# Editing a nanobody against a RelE/StbE family toxin

The target is a type II toxin-antitoxin system mRNA interferase toxin of the RelE/StbE family, from a Myxococcales bacterium.

Target sequence: MNLTRRVQKQILKLPAHVQRKLLTWSRMVGKLGLEEVRKVPGWHDEPLVGPRRDSRSIRLSRAYRAMYRVVQDRGEEVVSVEEVNKHDY

Starting nanobody, numbered sequentially along the chain: DVQLQASGGGSVQAGGSLRLSCVASQNLLSVDIVGWYRQVPGSQRERVALIVDDDTFYAGSVEGRFTISRDNAKNSIYLQMNNLKPEDSAVYYCRAYADRSYWGQGTQVTVSS

Computed backbone of the complex, before any changes:
């Protein structure tokens, strides 16, 4: 799984429970594969629309979602976390 | 290598309960993903429940009726199945993910109307 430098900095500022949830998702993806993890309903893995239609989101908590896409890196599919956003009301 | 032994299956009427057990040959302290899957002949195995670290995840069809747990002191993984329905009939397999995925041999659950 790839993280941009911007995302790495975002992660350090997140609440501890949100950081733990992202780590859990990453571990599941690495061990079970993305296709299986997408079938787990607790993650609410949904496609984005419009300009980000190549990306998907997962729910880390009530207020936080992570955006990711699958990219090719040297002939392998790699999950790239692109952004972690807070969605307060 | 991790060997998994599943047990606790059987026949029960709809509305009944069963508890499945899965005993590992090695301690599970370093195993961060364990779970139960089920399979009806002719279909792929489907995920029923997982424990990932301290989090649990359930298939929508069993949520609220099934409870997964683990007891590291007994090297065991459990599935408490309540309010069983005929569509829950399947062979149930436990899974532990250590260096790779290890599967139990399965235990048959049959739920009659």
């Amino acid at each position: 799984m790839n993280l941009t430098r911007r995302v790495q900095k975002q992660i350090l500022k997140l609440p501890a429970h949100v950081q733990r949830k992202l780590l859990t998702w990453s571990r599941m993806v690495g061990k079970l594969g993305l296709e299986e993890v997408r079938k787990v309903p607790g993650w609410h893995d949904e496609p984005l629309v419009g300009p980000r239609r190549d990306s998907r989101s997962i729910r880390l908590s009530r207020a936080y979602r992570a955006m990711y896409r699958v990219v090719q890196d040297r002939g392998e599919e790699v999950v790239s976390v692109e952004e972690v956003n807070k969605h307060d009301y | 290598d991790v060997q998994l032994q599943a047990s606790g299956g059987g026949s029960v009427q709809a509305g009944g309960s069963l508890r499945l057990s899965c005993v590992a040959s090695q301690n599970l302290l370093s195993v961060d993903i364990v779970g139960w899957y089920r399979q009806v002949p002719g279909s792929q195995r489907e995920r029923v429940a997982l424990i990932v670290d301290d989090d649990t995840f359930y298939a929508g069809s069993v949520e609220g009726r099934f409870t997964i747990s683990r007891d590291n002191a007994k090297n065991s993984i459990y599935l408490q199945m309540n309010n069983l329905k005929p569509e829950d009939s399947a062979v149930y397999y436990c899974r532990a993910y250590a260096d790779r995925s290890y599967w139990g041999q399965g235990t048959q659950v049959t739920v009659s109307s």

All structures and binding changes here are computed by a model that judges predicted interfaces, and none is measured.

## Asp53Asn + Asp55Glu + Tyr97Leu

The nanobody's Asp53 and Asp55, in CDR2, form salt bridges with target Arg27 and Lys21. Its Tyr97, in CDR3, lies against target Lys31 and hydrogen-bonds to that residue's backbone. What happens when all three change?

Prediction: The design is disfavored by the calculation. No reliable placement emerges, so the contacts cannot explain why.

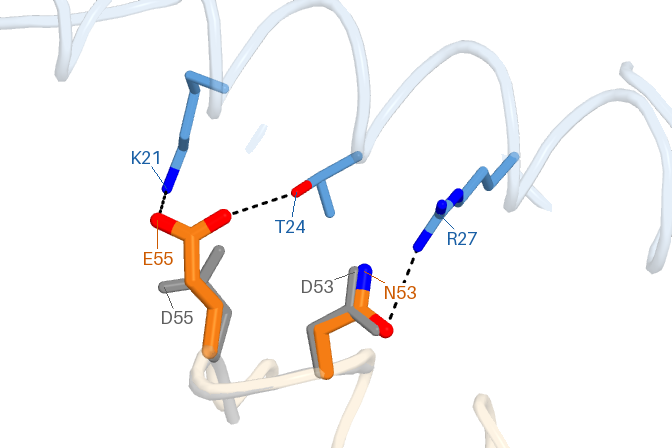
Asp55Glu and Asp53Asn near target Lys21, Thr24 and Arg27, with old side chains gray, new ones orange and target residues blue. Only one of the repeated predictions is pictured each time, with dashes for its possible hydrogen bonds; the discussion ignores those that don't recur across predictions.

## Leu50Met + Asp53Ala + Tyr97Glu

Leu50, in CDR2, only grazes target Met28 and Leu32. How does the starting nanobody fare with methionine here, no charge at 53 and an acid at 97?

Prediction: The combination is predicted to be deleterious. The binding pose is again uncertain, and no single edit can be blamed.

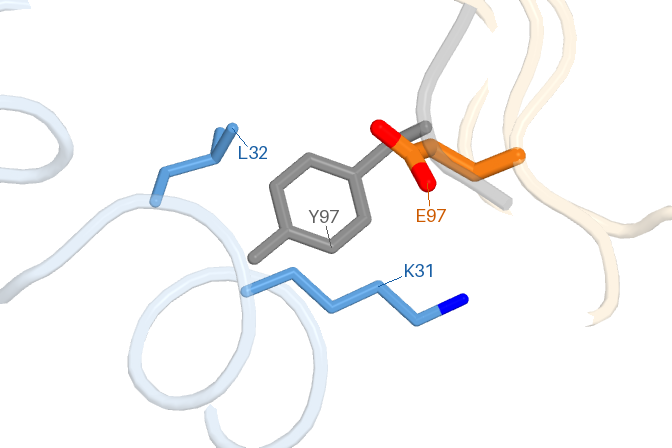
Tyr97Glu with target Lys31 and Leu32.

## Val31Asp + Val52Ala + Asp54Ile

Val31, in CDR1, and Asp54, in CDR2, have no lasting target contact, while Val52 rests on target Thr24 and Met28. What follows from moving a charge and trimming Val52?

Prediction: The calculation strongly favors this design, which becomes the parent sequence. Asp31 meets target Arg27, Ala52 keeps only Met28, and Ile54 brushes Arg20. Nanobody Arg47 gains a salt bridge to target Glu36, although Tyr37 and Arg95 lose their bonds to it and Asp53 loses its bridge to Arg27. The smaller residue at 52 may let the loop settle differently, but the edits share the result.

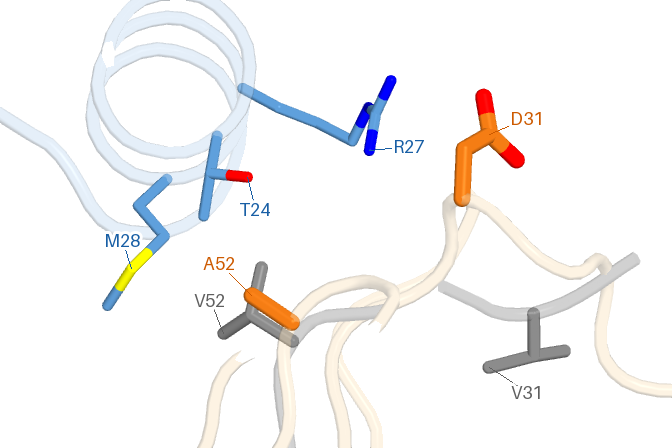
Val52Ala and Val31Asp with target Thr24, Arg27 and Met28.

## Tyr97Val

In the parent sequence, Tyr97 lies across target Lys31 and Leu32. Does this spot need an aromatic ring?

Prediction: Valine is predicted to be beneficial and is carried forward. It touches both residues, while nanobody Tyr37 regains its hydrogen bond to target Glu36 and Asp53 bonds with target Arg20 and Thr24. A compact side chain probably covers this patch while letting its neighbors sit more comfortably.

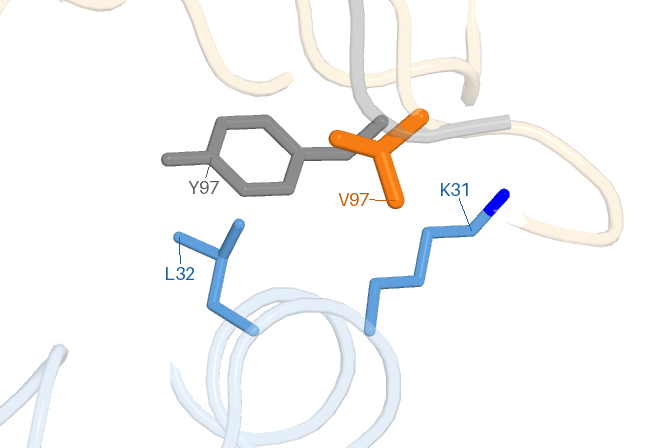
Tyr97Val with target Lys31 and Leu32.

## Arg95His

Arg95, in CDR3, forms a salt bridge with target Glu36 in the current parent. Can histidine stand in?

Prediction: The edit is strongly disfavored, and arginine stays. His95 makes no consistent contact, and nanobody Tyr37 also loses Glu36. Shorter and mostly uncharged, histidine likely cannot hold the acid as arginine does.

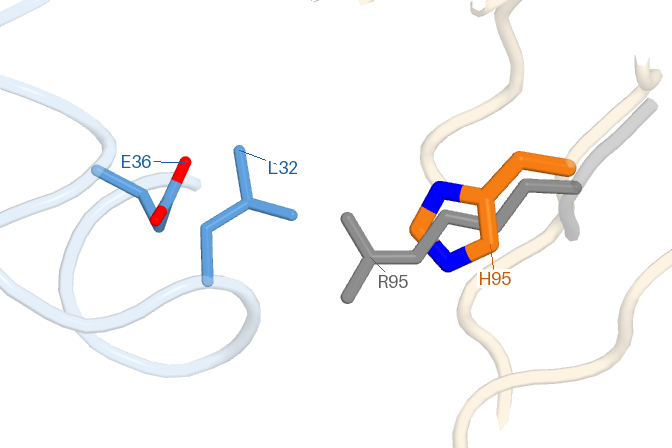
Arg95His with target Leu32 and Glu36.

## Ile54Asp + Val97Tyr + Ala98Pro

Ile54 leans on target Arg20, Val97 covers target Lys31 and Leu32, and the backbone of Ala98 hydrogen-bonds to that lysine. What if two earlier residues return alongside a proline?

Prediction: The set is predicted to be strongly deleterious and yields no dependable pose. Proline restricts the backbone and might disturb CDR3, but its effect is not isolated.

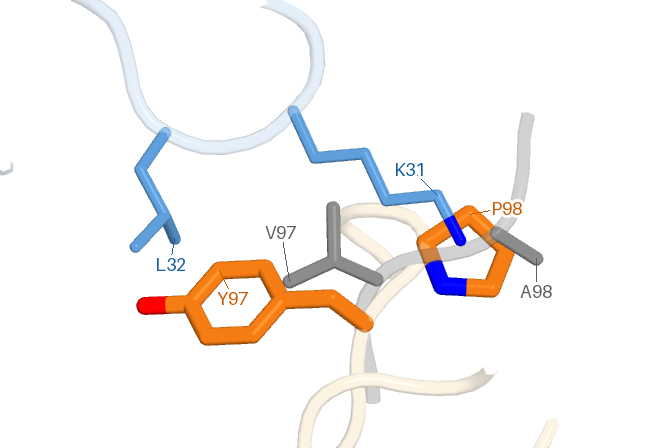
Val97Tyr and Ala98Pro with target Lys31 and Leu32.

## Asp31Tyr + Ile33Leu + Ile54Thr

Asp31 touches target Arg27 and Ile54 touches Arg20, while Ile33, in CDR1, nestles among target Met28, Lys31 and Leu32. How do a ring, an isomer and a hydroxyl compare?

Prediction: The calculation strongly disfavors them. Leu33 keeps the same partners and Thr54 hydrogen-bonds to Arg20, but Tyr31 finds no steady partner. Nanobody Asp53, Asp55 and Ala98 each lose a contact too, suggesting a broadly loosened fit.

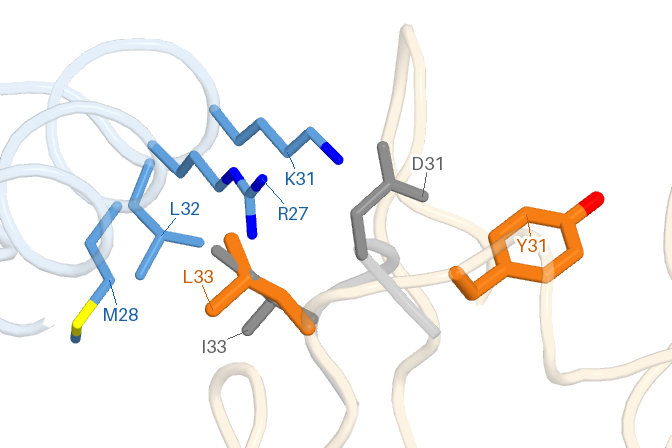
Ile33Leu and Asp31Tyr with target Arg27, Met28, Lys31 and Leu32.

## Ile54Glu

Ile54 offers target Arg20 only a nonpolar surface. What does a long acidic side chain do there?

Prediction: The edit is favored and joins the parent sequence. Glu54 still lies along Arg20 and adds a salt bridge, while nanobody Asp53 switches from Arg20 to target Arg27 and nestles against Thr24. Giving each arginine its own acid plausibly explains the gain.

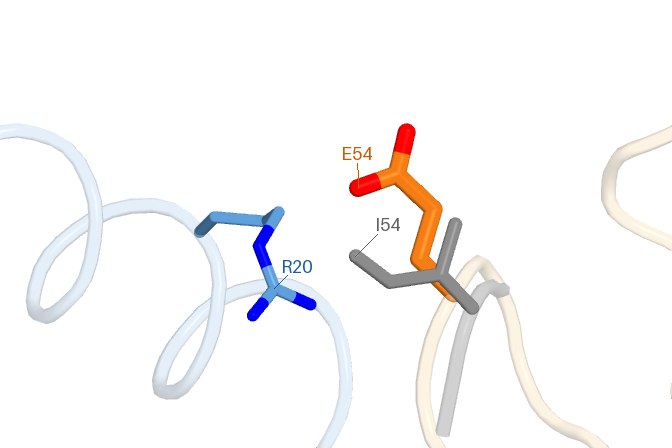
Ile54Glu with target Arg20.

## Ile33Met

Ile33 fills the space by target Met28, Lys31 and Leu32. Is another hydrophobic residue equivalent?

Prediction: Methionine is predicted to be strongly deleterious and is dropped. It touches the same residues, but nanobody Asp32 loses its salt bridge to target Lys31, and Asp31 trades its close fit against target Arg27 for a backbone hydrogen bond. Isoleucine's rigid, branched shape may help position CDR1.

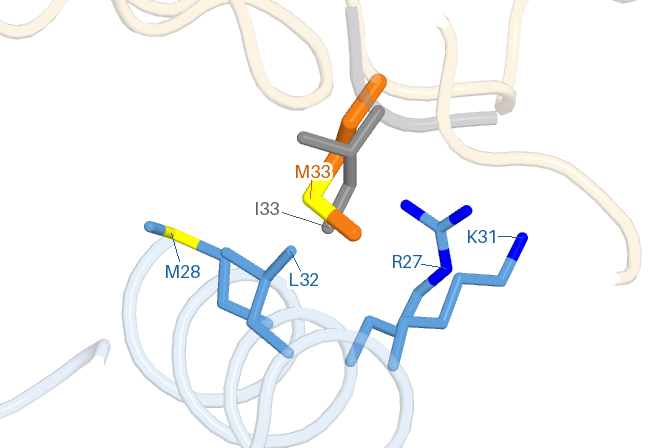
Ile33Met with target Arg27, Met28, Lys31 and Leu32.

## Asp53Val

Asp53 touches and hydrogen-bonds to target Thr24 and pairs with Arg27. Will a nonpolar residue of similar size serve?

Prediction: Valine is disfavored by the calculation. It rests against Arg27 but can make neither polar bond. Nanobody Asp55 takes over at Thr24 while leaving Lys21, and Arg47 loses its salt bridge to target Glu36. The acid at 53 seems to supply more than bulk.

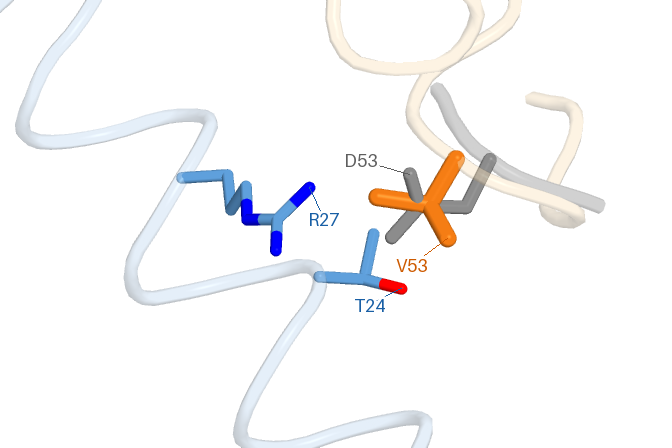
Asp53Val with target Thr24 and Arg27.

## Asp31Ile + Asp53Gly + Glu54Asp

Asp31 and Asp53 both meet target Arg27, and Glu54 pairs with Arg20. What comes of removing two acids and shortening the third?

Prediction: This design is predicted to be deleterious. None of the new residues holds a contact, and nanobody Asp32 swings from target Lys31 to Arg27. Weaker pairing with the arginines is a likely cause.

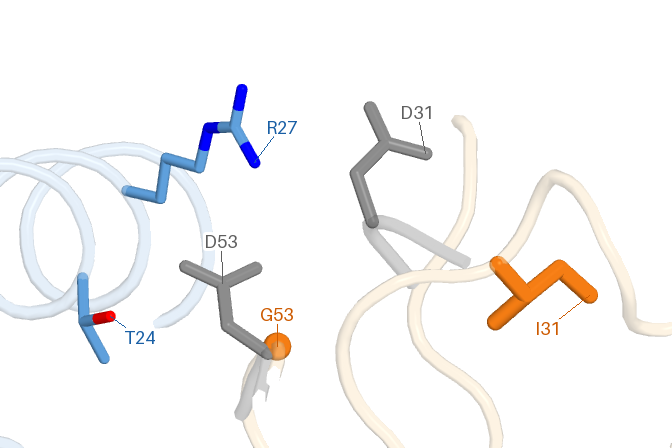
Asp53Gly and Asp31Ile with target Thr24 and Arg27.

## Asp53Tyr + Glu54Pro + Tyr58Arg

Asp53 and Glu54 bridge to target Arg27 and Arg20, while Tyr58, in CDR2, just skims target Pro41. How does the loop do with a more positive charge?

Prediction: The calculation disfavors the combination. Tyr53 has a backbone hydrogen bond with Arg27, Pro54 leans on Arg20, and Arg58 stays peripheral. Both salt bridges are gone, which probably outweighs the contacts gained.

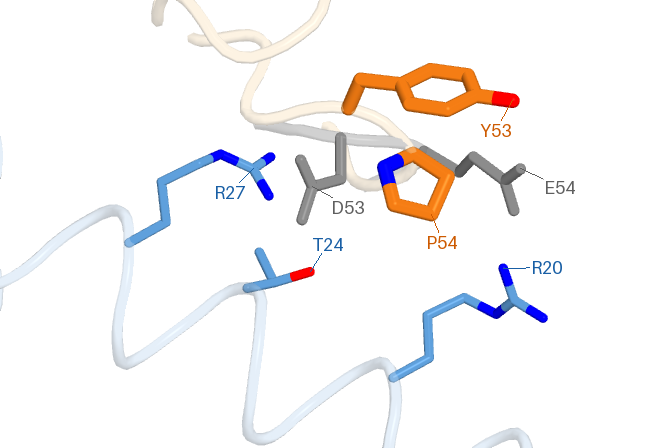
Asp53Tyr and Glu54Pro with target Arg20, Thr24 and Arg27.

## Asp31Gly + Asp32Leu + Asp55Asn

Asp31 touches target Arg27, Asp32 pairs with Lys31, and Asp55 now pairs with Arg20 while resting on Lys21. Are these charges dispensable?

Prediction: Removing them together is predicted to be deleterious. Gly31 and Leu32 of the nanobody make no lasting contact, Asn55 keeps only Lys21, and Arg47 loses its salt bridge to target Glu36. Lost attraction to a basic surface may be responsible, though each acid's share is unknown.

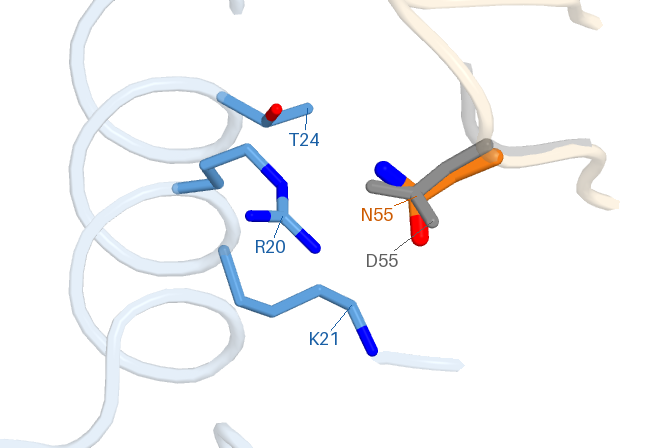
Asp55Asn with target Arg20, Lys21 and Thr24.

## Ile33Leu + Glu54Asp + Phe57Leu

Phe57, in CDR2, sits against target Met28, Val40 and Trp43. Ile33 shares Met28, and Glu54 holds target Arg20. What do three chemically conservative edits add up to?

Prediction: They are strongly disfavored, and the model cannot place the nanobody with confidence. Reshaping both hydrophobic contacts at once may be costly, but no contacts are available to confirm this.

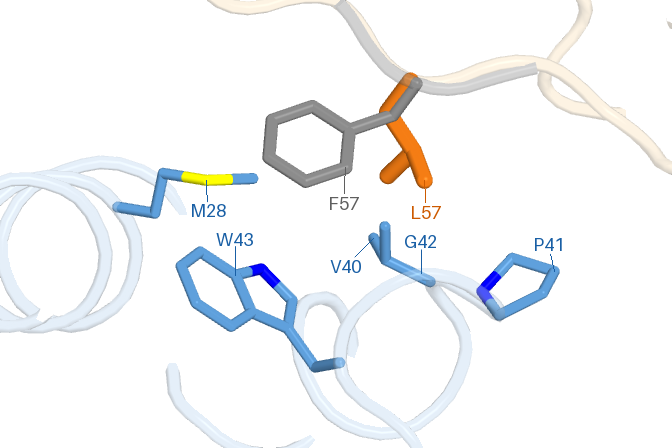
Phe57Leu, overlaid on the parent's pose, with target Met28, Val40, Pro41, Gly42 and Trp43.

## Ala52Val

Ala52 touches only target Met28. What does restoring the starting valine do?

Prediction: The reversal is predicted to be deleterious. Val52 reaches target Thr24 as well, but nanobody Asp53 no longer nestles against that threonine, and Asp31 slips off target Arg27. The extra bulk appears to prop its neighbors away, suggesting that alanine contributed to the earlier gain.

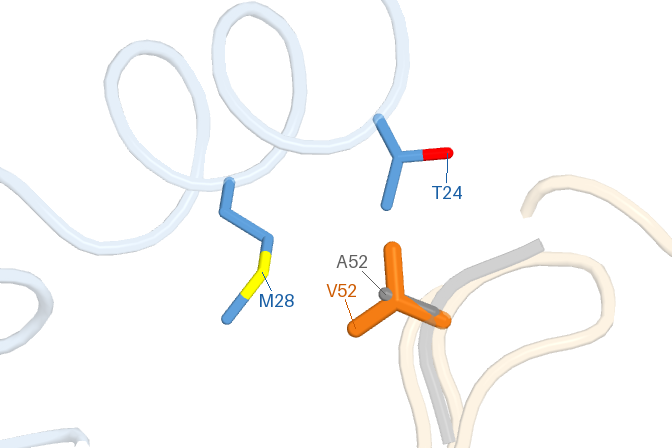
Ala52Val with target Thr24 and Met28.

## Val97Tyr

Val97 covers target Lys31 and Leu32. How does tyrosine compare now that the parent carries Glu54?

Prediction: The calculation disfavors it. Tyr97 touches the same pair, but nanobody Tyr37 and Arg95 both lose their bonds to target Glu36. The ring's cost seems to lie in disturbing that nearby network.

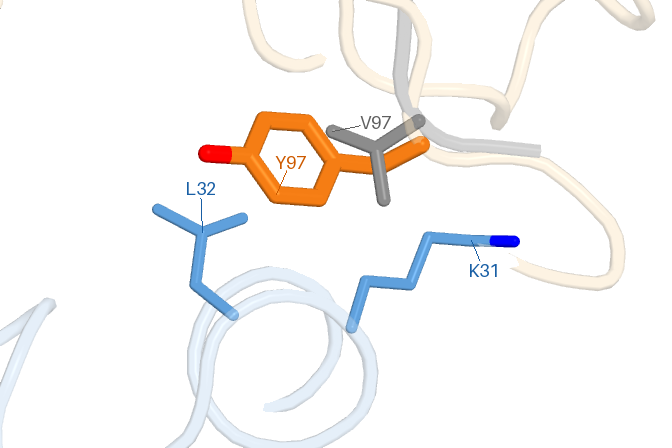
Val97Tyr with target Lys31 and Leu32.

## Glu54Asp + Tyr58Leu + Val97Tyr

Glu54 pairs with target Arg20, Tyr58 grazes Pro41, and Val97 meets Lys31 and Leu32. What happens when tyrosine at 97 comes with two CDR2 edits?

Prediction: The design is predicted to be deleterious. Asp54 loses Arg20, probably for lack of reach, and Leu58 remains marginal. Tyr97 keeps its partners, but the bonds from Tyr37 and Arg95 to target Glu36 vanish, as they do with that edit alone.

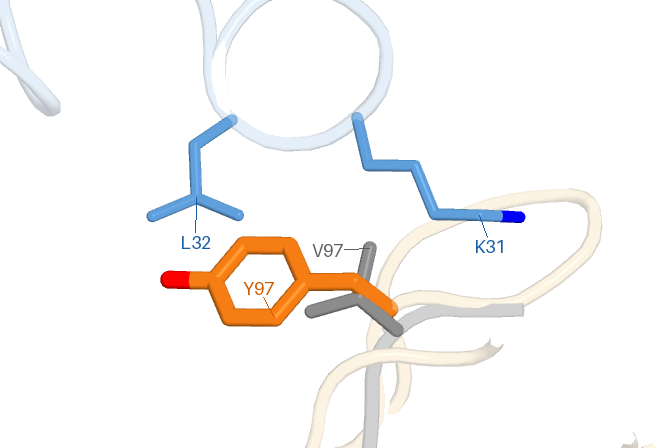
Val97Tyr with target Lys31 and Leu32.

## What this target wants from a binder

The best design carries Val31Asp + Val52Ala + Asp54Glu + Tyr97Val. The calculation strongly favors it over the start, with moderate confidence in the predicted interface.

Final sequence: DVQLQASGGGSVQAGGSLRLSCVASQNLLSDDIVGWYRQVPGSQRERVALIADEDTFYAGSVEGRFTISRDNAKNSIYLQMNNLKPEDSAVYYCRAVADRSYWGQGTQVTVSS

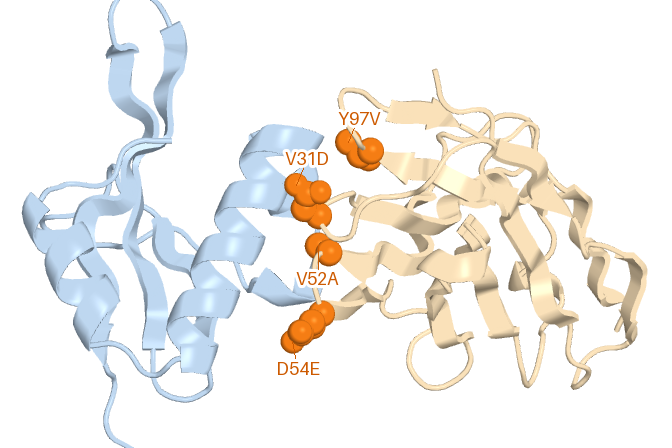
The final complex, with the target pale blue, the nanobody pale orange and side chains that differ from the start as orange spheres.

The predictions favor acids facing the target's basic helical surface. Nanobody Asp53 serves target Thr24 and Arg27, and Glu54 reaches Arg20 where aspartate does not. Asp31, Asp32 and Asp55 meet target Arg27, Lys31 and the Arg20/Lys21 pair respectively, although they are tested only in combinations.

At the hydrophobic center, around target Met28, Leu32, Val40 and Trp43, the favored design has branched Ile33, small Ala52 and aromatic Phe57, the last never tested alone. Compact Val97 covers target Lys31 and Leu32, beside a backbone hydrogen bond from Ala98. Target Glu36 calls for a long, positive side chain at 95, supported by the framework's Tyr37 and Arg47.

The predictions argue against stripping acids from CDR1 and CDR2, adding bulk at 52 or 97, and placing methionine at 33 or histidine at 95. An edit can keep all its own target partners and still be disfavored, apparently because of what its neighbors lose.